# Reading a minibinder's interface with a Methylomonas DUF4154 protein

The surface this binder covers, on a DUF4154 domain-containing protein from Methylomonas, is built from helices, strands and loops, and mixes nonpolar side chains with charged ones. The binder is a helical protein of 68 residues.

Target sequence: MLFRNKRWRVYAQVLLLLPVGYGPSCCVANAALAVKDSDLIRASIIEKIARFITWPEWGGEQFTLCASANAPLLPAIQNYYANETLANKPVKLLVFEKAADVAECQVVYVNVELKDQLPAIVETVQNQPVLLVVENKNAAEQGAHIDFFIDNNKINLEVNRNALNKSGLSASYHLLKVANLVGPN

Starting binder: ESDREKYLTLIYKADQILKKYPDISFEEFIDKFLEEIKKDPKLFEFFEKNLTVEEIFEQAEMLKEMNQ

Here is the predicted structure of the unmutated complex.
Amino acid sequence: MLFRNKRWRVYAQVLLLLPVGYGPSCCVANAALAVKDSDLIRASIIEKIARFITWPEWGGEQFTLCASANAPLLPAIQNYYANETLANKPVKLLVFEKAADVAECQVVYVNVELKDQLPAIVETVQNQPVLLVVENKNAAEQGAHIDFFIDNNKINLEVNRNALNKSGLSASYHLLKVANLVGPN
Amino acid sequence: ESDREKYLTLIYKADQILKKYPDISFEEFIDKFLEEIKKDPKLFEFFEKNLTVEEIFEQAEMLKEMNQ
Repeated sequence: MLFRNKRWRVYAQVLLLLPVGYGPSCCVANAALAVKDSDLIRASIIEKIARFITWPEWGGEQFTLCASANAPLLPAIQNYYANETLANKPVKLLVFEKAADVAECQVVYVNVELKDQLPAIVETVQNQPVLLVVENKNAAEQGAHIDFFIDNNKINLEVNRNALNKSGLSASYHLLKVANLVGPN
Repeated sequence: ESDREKYLTLIYKADQILKKYPDISFEEFIDKFLEEIKKDPKLFEFFEKNLTVEEIFEQAEMLKEMNQ
């Protein structure tokens, strides 16, 4: 109780004491300070989903997470994954512009703002060990591997098991227990 | 801040508590969670009108289970 209050006050004082005197970079020290908590949890859901998936072996030294330059979540993704690991590898964020660029990814994040690109991305990851996670209801029925969305004050997950199998990706039983399965068997 | 954003903010705060205290009891979670959200009166009002601590805990535990 006393330790918690003292630690909080100390951190608040240190943050207030990051003045101009620490050099030019302290004024732009961290764009992450503008990132909303609501966006950070959305970024974390991508990681939590990915931890239930097993990829076939790949030769890279990094786990490549791909997101579009136009994704509103991109700043939160940059912040959340700066020091994260997946599959015991450091996460590399790749910003893509074309659907074809996602073939080198382990995970691709797409949101509703990219709906016009979704069919091309689905086609690109089809039969490839690239997990397509879409933040939009019904995207898994449209060929994405997994979608999530917020509805009725609840985080909802939909999993297309057939799409996962075609890509050579395995979902753990724990994911299948909490998700709604969609698409053909 | 929309209702969707307020909900996600509640889940974020719960997730941070479970990340910091992975073996926390539900009773201890209630205390820490309410202490945290009361710092933001608009968020607390949204919580009181729309949710229970149990609902938040279940969603945050689902997310924690995904990390184990």

All structures and binding outcomes here come from evaluating computer models, and none is measured. Each step makes one or two replacements in the parent, meaning the best design so far.

## Step 1

Q: Would you expect changing binder leucine 8 to glutamate to destabilise the complex?

A: Yes, the complex is predicted to be less stable, so the parent stays. Leu8, in helix 1, rests against target Ser38, Ile41, Arg42 and Ile150. Glutamate keeps these neighbours, but probably suffers from placing a charge beside the isoleucines and near the target's negative Glu135.

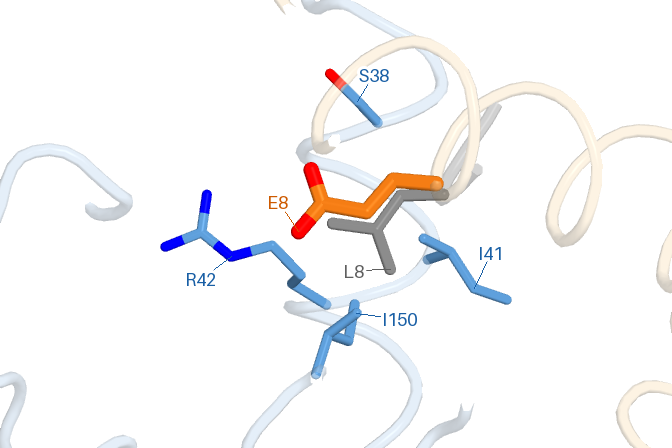
Leucine 8 (gray) to glutamate (orange), with target Ser38, Ile41, Arg42 and Ile150 in blue. The close-ups each come from a single predicted structure, whose polar contacts are dashed; only those that persist from model to model count as bonds in the text.

## Step 2

Q: Is glutamate 55 to glutamine, with asparagine 67 to aspartate, a gain, a loss or neutral for binding?

A: A predicted gain, and both replacements are carried forward. Both lie in helix 4, where position 55 has no lasting target contact either way. Asn67 only grazes target Lys48 and Arg51, whereas Asp67 forms a salt bridge with Lys48. That pairing is a plausible cause, though neither replacement is tested alone.

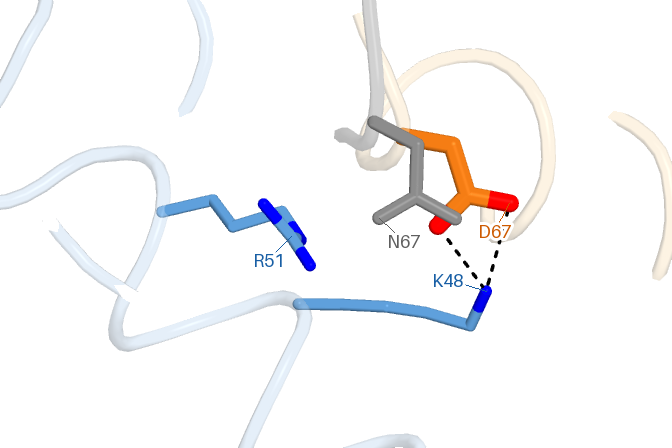
Asparagine 67 to aspartate, with target Lys48 and Arg51.

## Step 3

Q: So if I change isoleucine 11 to valine and tyrosine 12 to aspartate, does binding go down?

A: Yes, predicted binding drops sharply. In the parent, both helix 1 residues touch target Ile41, and Tyr12 also meets target Asp37 and Leu40. The variant cannot be placed reliably. Lost nonpolar surface and repulsion from Asp37 are both possible reasons.

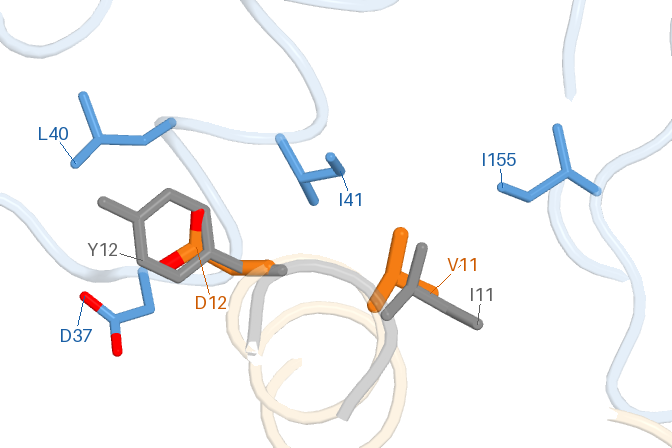
Isoleucine 11 to valine and tyrosine 12 to aspartate, overlaid on the parent's pose, with target Asp37, Leu40, Ile41 and Ile155.

## Step 4

Q: Would one anticipate weaker binding after changing tyrosine 7 to alanine?

A: No, comparable binding is predicted, and the parent is kept. Tyr7, in helix 1, lies against target Ile150, Asn153 and Lys154 and hydrogen-bonds to the Asn153 backbone. Alanine retains only the packing against Asn153. Meanwhile, binder Leu8 reaches target Ile155 and binder Ile11 leaves target Ile41. The ring appears dispensable, perhaps because nearby packing adjusts.

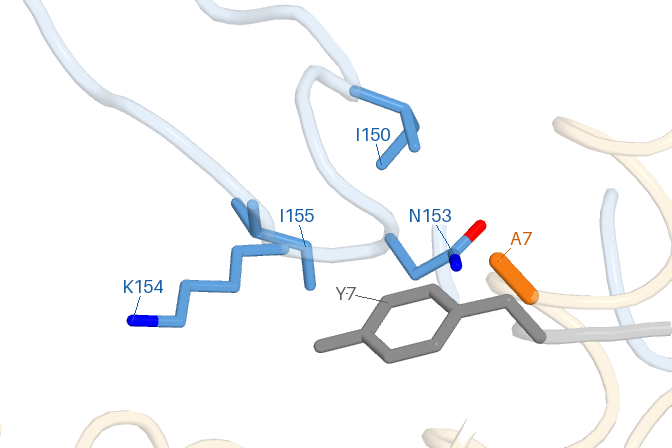
Tyrosine 7 to alanine, with target Ile150, Asn153, Lys154 and Ile155.

## Step 5

Q: Would you expect tyrosine 12 to methionine, with phenylalanine 46 to methionine, to destabilise the complex?

A: Yes, lower stability is predicted. Met12 keeps the tyrosine's partners, while position 46, in helix 3, loses a faint contact with target Asn153. Binder Glu5 gains bonds to target Ser38 and Arg42 but nears the target's negative Asp39. These contacts do not clearly explain the loss; either missing ring could matter.

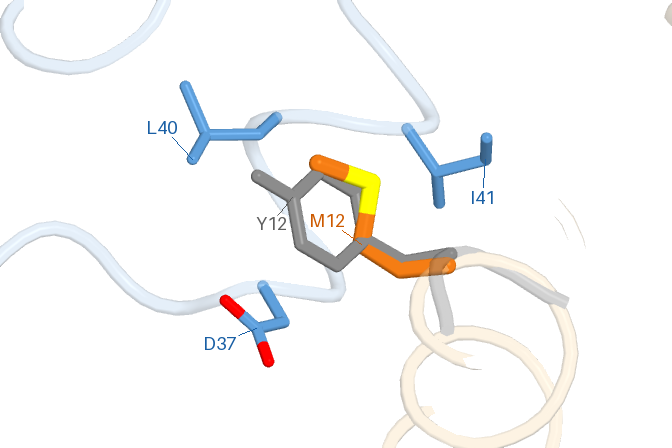
Tyrosine 12 to methionine, with target Asp37, Leu40 and Ile41.

## Step 6

Q: How would you label tyrosine 12 to glycine for binding: gain, loss or neutral?

A: A large predicted loss. Where the ring covers target Asp37, Leu40 and Ile41, glycine merely brushes Ile41. Binder Leu8 and Ile11 also lose hold of Ile41, and binder Lys13 loses its salt bridge to Asp37. Tyr12 seems to support the surrounding interface, and glycine may also loosen the helix.

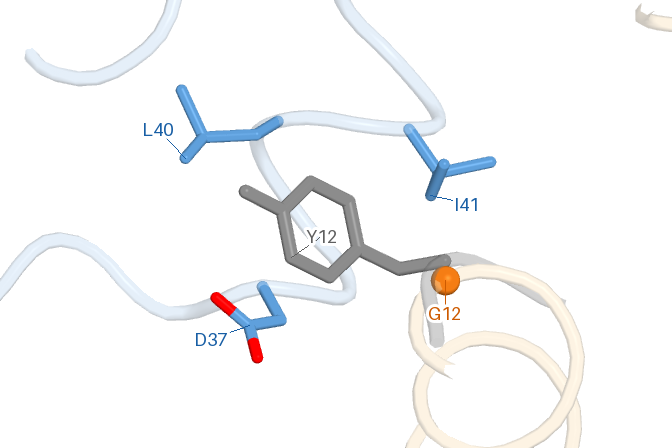
Tyrosine 12 to glycine, with target Asp37, Leu40 and Ile41.

## Step 7

Q: If I change glutamate 1 to aspartate and glutamine 59 to phenylalanine, does binding go down?

A: Yes, predicted binding falls steeply. Glu1, at the binder's tip, has no regular target partner. Gln59, in helix 4, leans on target Lys154 and hydrogen-bonds to the backbone of target Ile155. A phenylalanine side chain cannot make that bond, which may be why no dependable bound arrangement emerges.

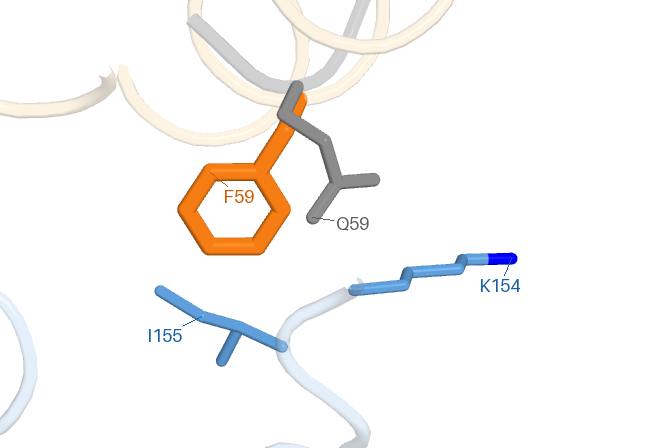
Glutamine 59 to phenylalanine, with target Lys154 and Ile155.

## Step 8

Q: Would one anticipate weaker binding from tyrosine 12 to histidine together with leucine 63 to glutamate?

A: Yes, far weaker binding is predicted, and the variant's placement is uncertain. Leu63, in helix 4, normally nestles against target Ile41, Lys48 and Ile155. Glutamate would bring charge into this largely nonpolar spot, while histidine shrinks the ring at position 12. Either could be responsible.

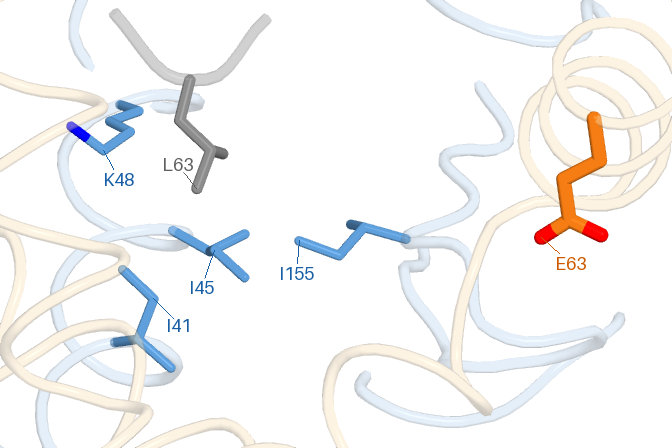
Leucine 63 to glutamate, overlaid on the parent's pose, with target Ile41, Ile45, Lys48 and Ile155.

## Step 9

Q: Would you expect leucine 63 to histidine, on its own, to destabilise the complex?

A: Yes, severe destabilisation is predicted, leaving no trustworthy model of the contacts. This step isolates position 63. A flat, polar ring probably cannot match leucine's fit against target Ile41 and Ile155.

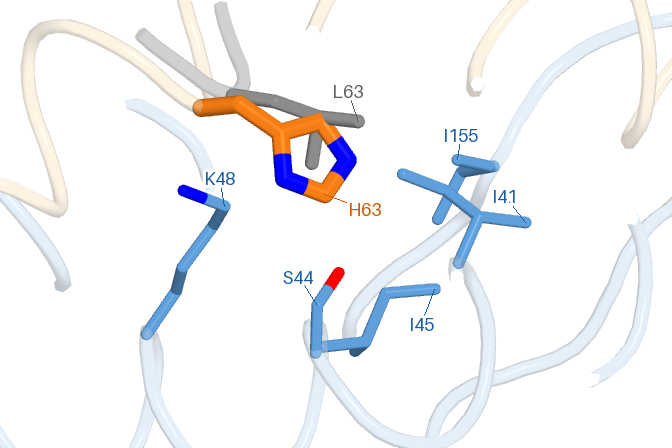
Leucine 63 to histidine, with target Ile41, Ser44, Ile45, Lys48 and Ile155.

## Step 10

Q: Is glutamine 59 to tryptophan, with methionine 66 to tyrosine, a gain, a loss or neutral?

A: A large loss in predicted binding. The parent's Met66, in helix 4, fits among target Lys48, Ile49, Phe52 and Leu157. The variant's contacts are unresolved, but a rigid tyrosine might crowd that site, and tryptophan probably forfeits the hydrogen bond made by Gln59.

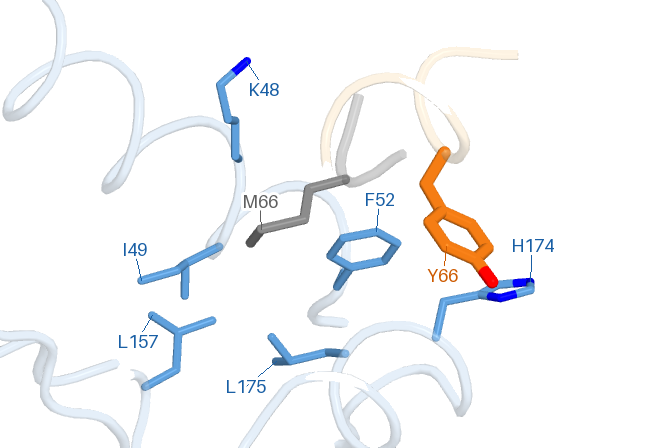
Methionine 66 to tyrosine, overlaid on the parent's pose, with target Lys48, Ile49, Phe52 and Leu157.

## Step 11

Q: So if I change leucine 8 to glutamine and glutamate 65 to methionine, does binding go down?

A: Yes, it is predicted to drop. Gln8 keeps leucine's neighbours, and position 65, in helix 4, only skims target Phe52 before and after. Read alongside step 1, this suggests that polarity suits position 8 poorly even without charge, although Met65 may contribute.

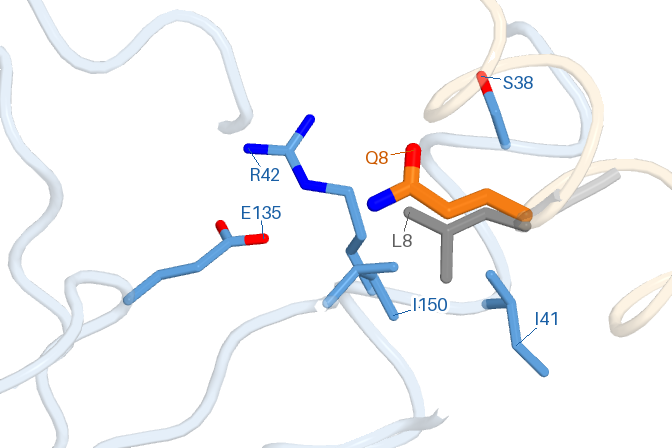
Leucine 8 to glutamine, with target Ser38, Ile41, Arg42, Glu135 and Ile150.

## Step 12

Q: Would one anticipate the glutamine 59 to valine variant binding less well than the parent?

A: Yes, much weaker binding is predicted, with no convincing placement on the target. Valine's side chain cannot hydrogen-bond to the backbone of target Ile155. Phenylalanine and tryptophan also lack glutamine's amide, so its absence is a likelier shared explanation than size.

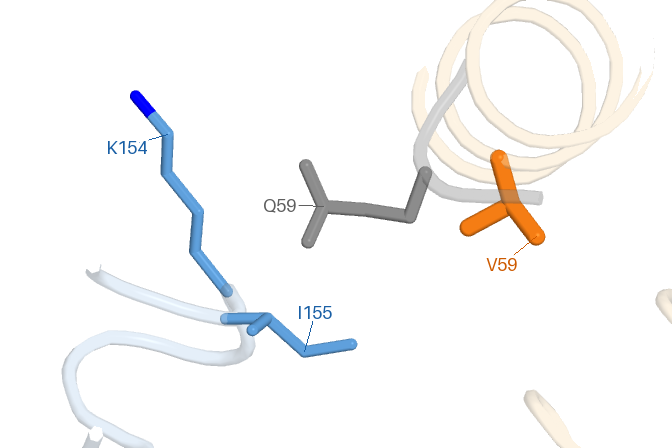
Glutamine 59 to valine, overlaid on the parent's pose, with target Lys154 and Ile155.

## Step 13

Q: Would you expect arginine 4 to aspartate to destabilise the complex?

A: No, the complex is predicted to be more stable, and this variant becomes the parent. Position 4, in helix 1, still touches target Ile150, but the binder shifts. Its Glu5 gains a hydrogen bond to target Ser38 and a salt bridge to target Arg42, while approaching the target's negative Asp39. Removing positive charge near Arg42 may help. The same Glu5 contacts appear in step 5, so they do not guarantee improvement.

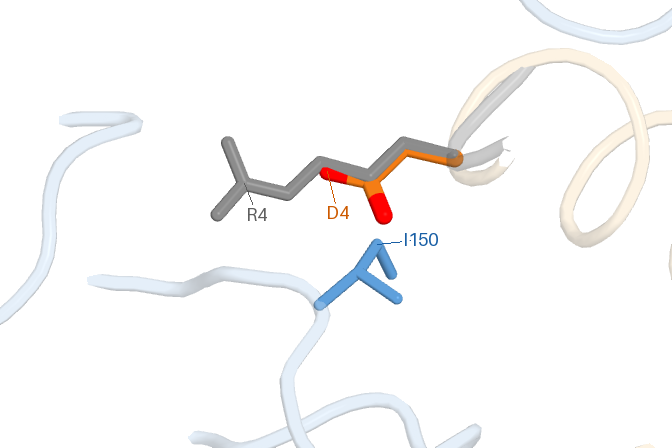
Arginine 4 to aspartate, with the old binder overlaid on the new pose beside target Ile150.

## Step 14

Q: How would you label isoleucine 30 to glutamate plus valine 53 to alanine: gain, loss or neutral?

A: A gain in predicted binding, and both replacements are kept. Neither position 30 in helix 2 nor position 53 in helix 4 consistently touches the target, before or after. The binder settles differently, but the contacts do not explain the benefit.

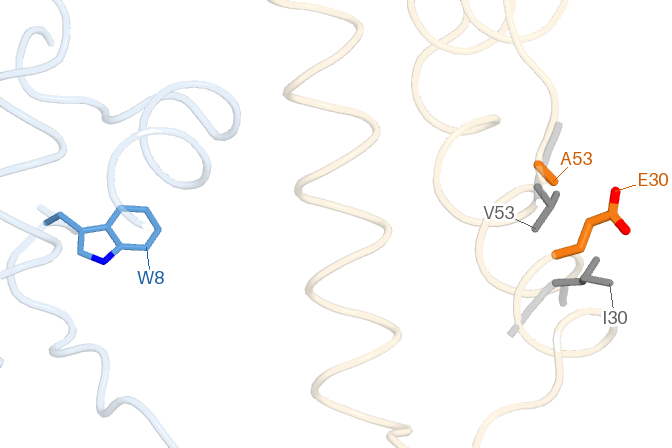
Isoleucine 30 to glutamate and valine 53 to alanine, with target Trp8.

## Step 15

Q: If I change leucine 8 to valine and methionine 62 to isoleucine, does binding go down?

A: Yes, predicted binding drops greatly. The shorter Val8 no longer reaches target Arg42, while position 62, in helix 4, still meets target Val178. Binder Ile11 and Leu63 both leave target Ile41, and binder Gln59 moves its packing from target Lys154 to Ile155. New contacts with target Ile49 and Arg51 apparently do not compensate. Both new side chains branch near the backbone, so either could disturb helical packing.

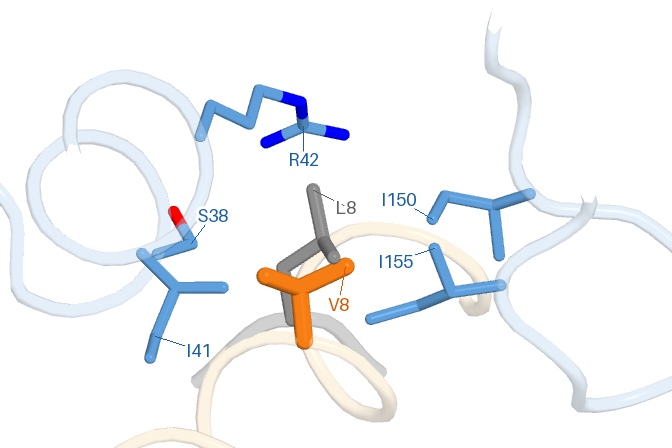
Leucine 8 to valine, with target Ser38, Ile41, Arg42, Ile150 and Ile155.

## What this target wants

The best design comes from step 14 and is predicted to bind far better than the start. It carries Asp4, Glu30, Ala53, Gln55 and Asp67.

Final binder: ESDDEKYLTLIYKADQILKKYPDISFEEFEDKFLEEIKKDPKLFEFFEKNLTAEQIFEQAEMLKEMDQ

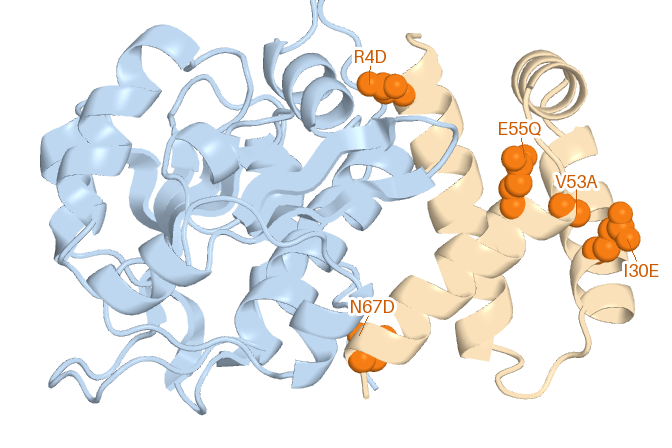
The final complex, with the target pale blue, the binder pale orange and side chains that differ from the start as orange spheres.

The predictions favor an interface carried by binder helices 1 and 4, with nonpolar Leu8 and Leu63 and a large Tyr12 gathered around target Ile41. They favor Gln59 for its apparent ability to bond to the target's strand backbone and, less certainly, flexible methionines at 62 and 66. Binder Tyr7 can be trimmed at little predicted cost.

At the edges, they favor aspartate at binder position 4 and probably at 67, opposite target Lys48. They argue against polar side chains at binder positions 8 and 63, stripping the side chain from 12, and trading the amide at 59 for a hydrophobic group.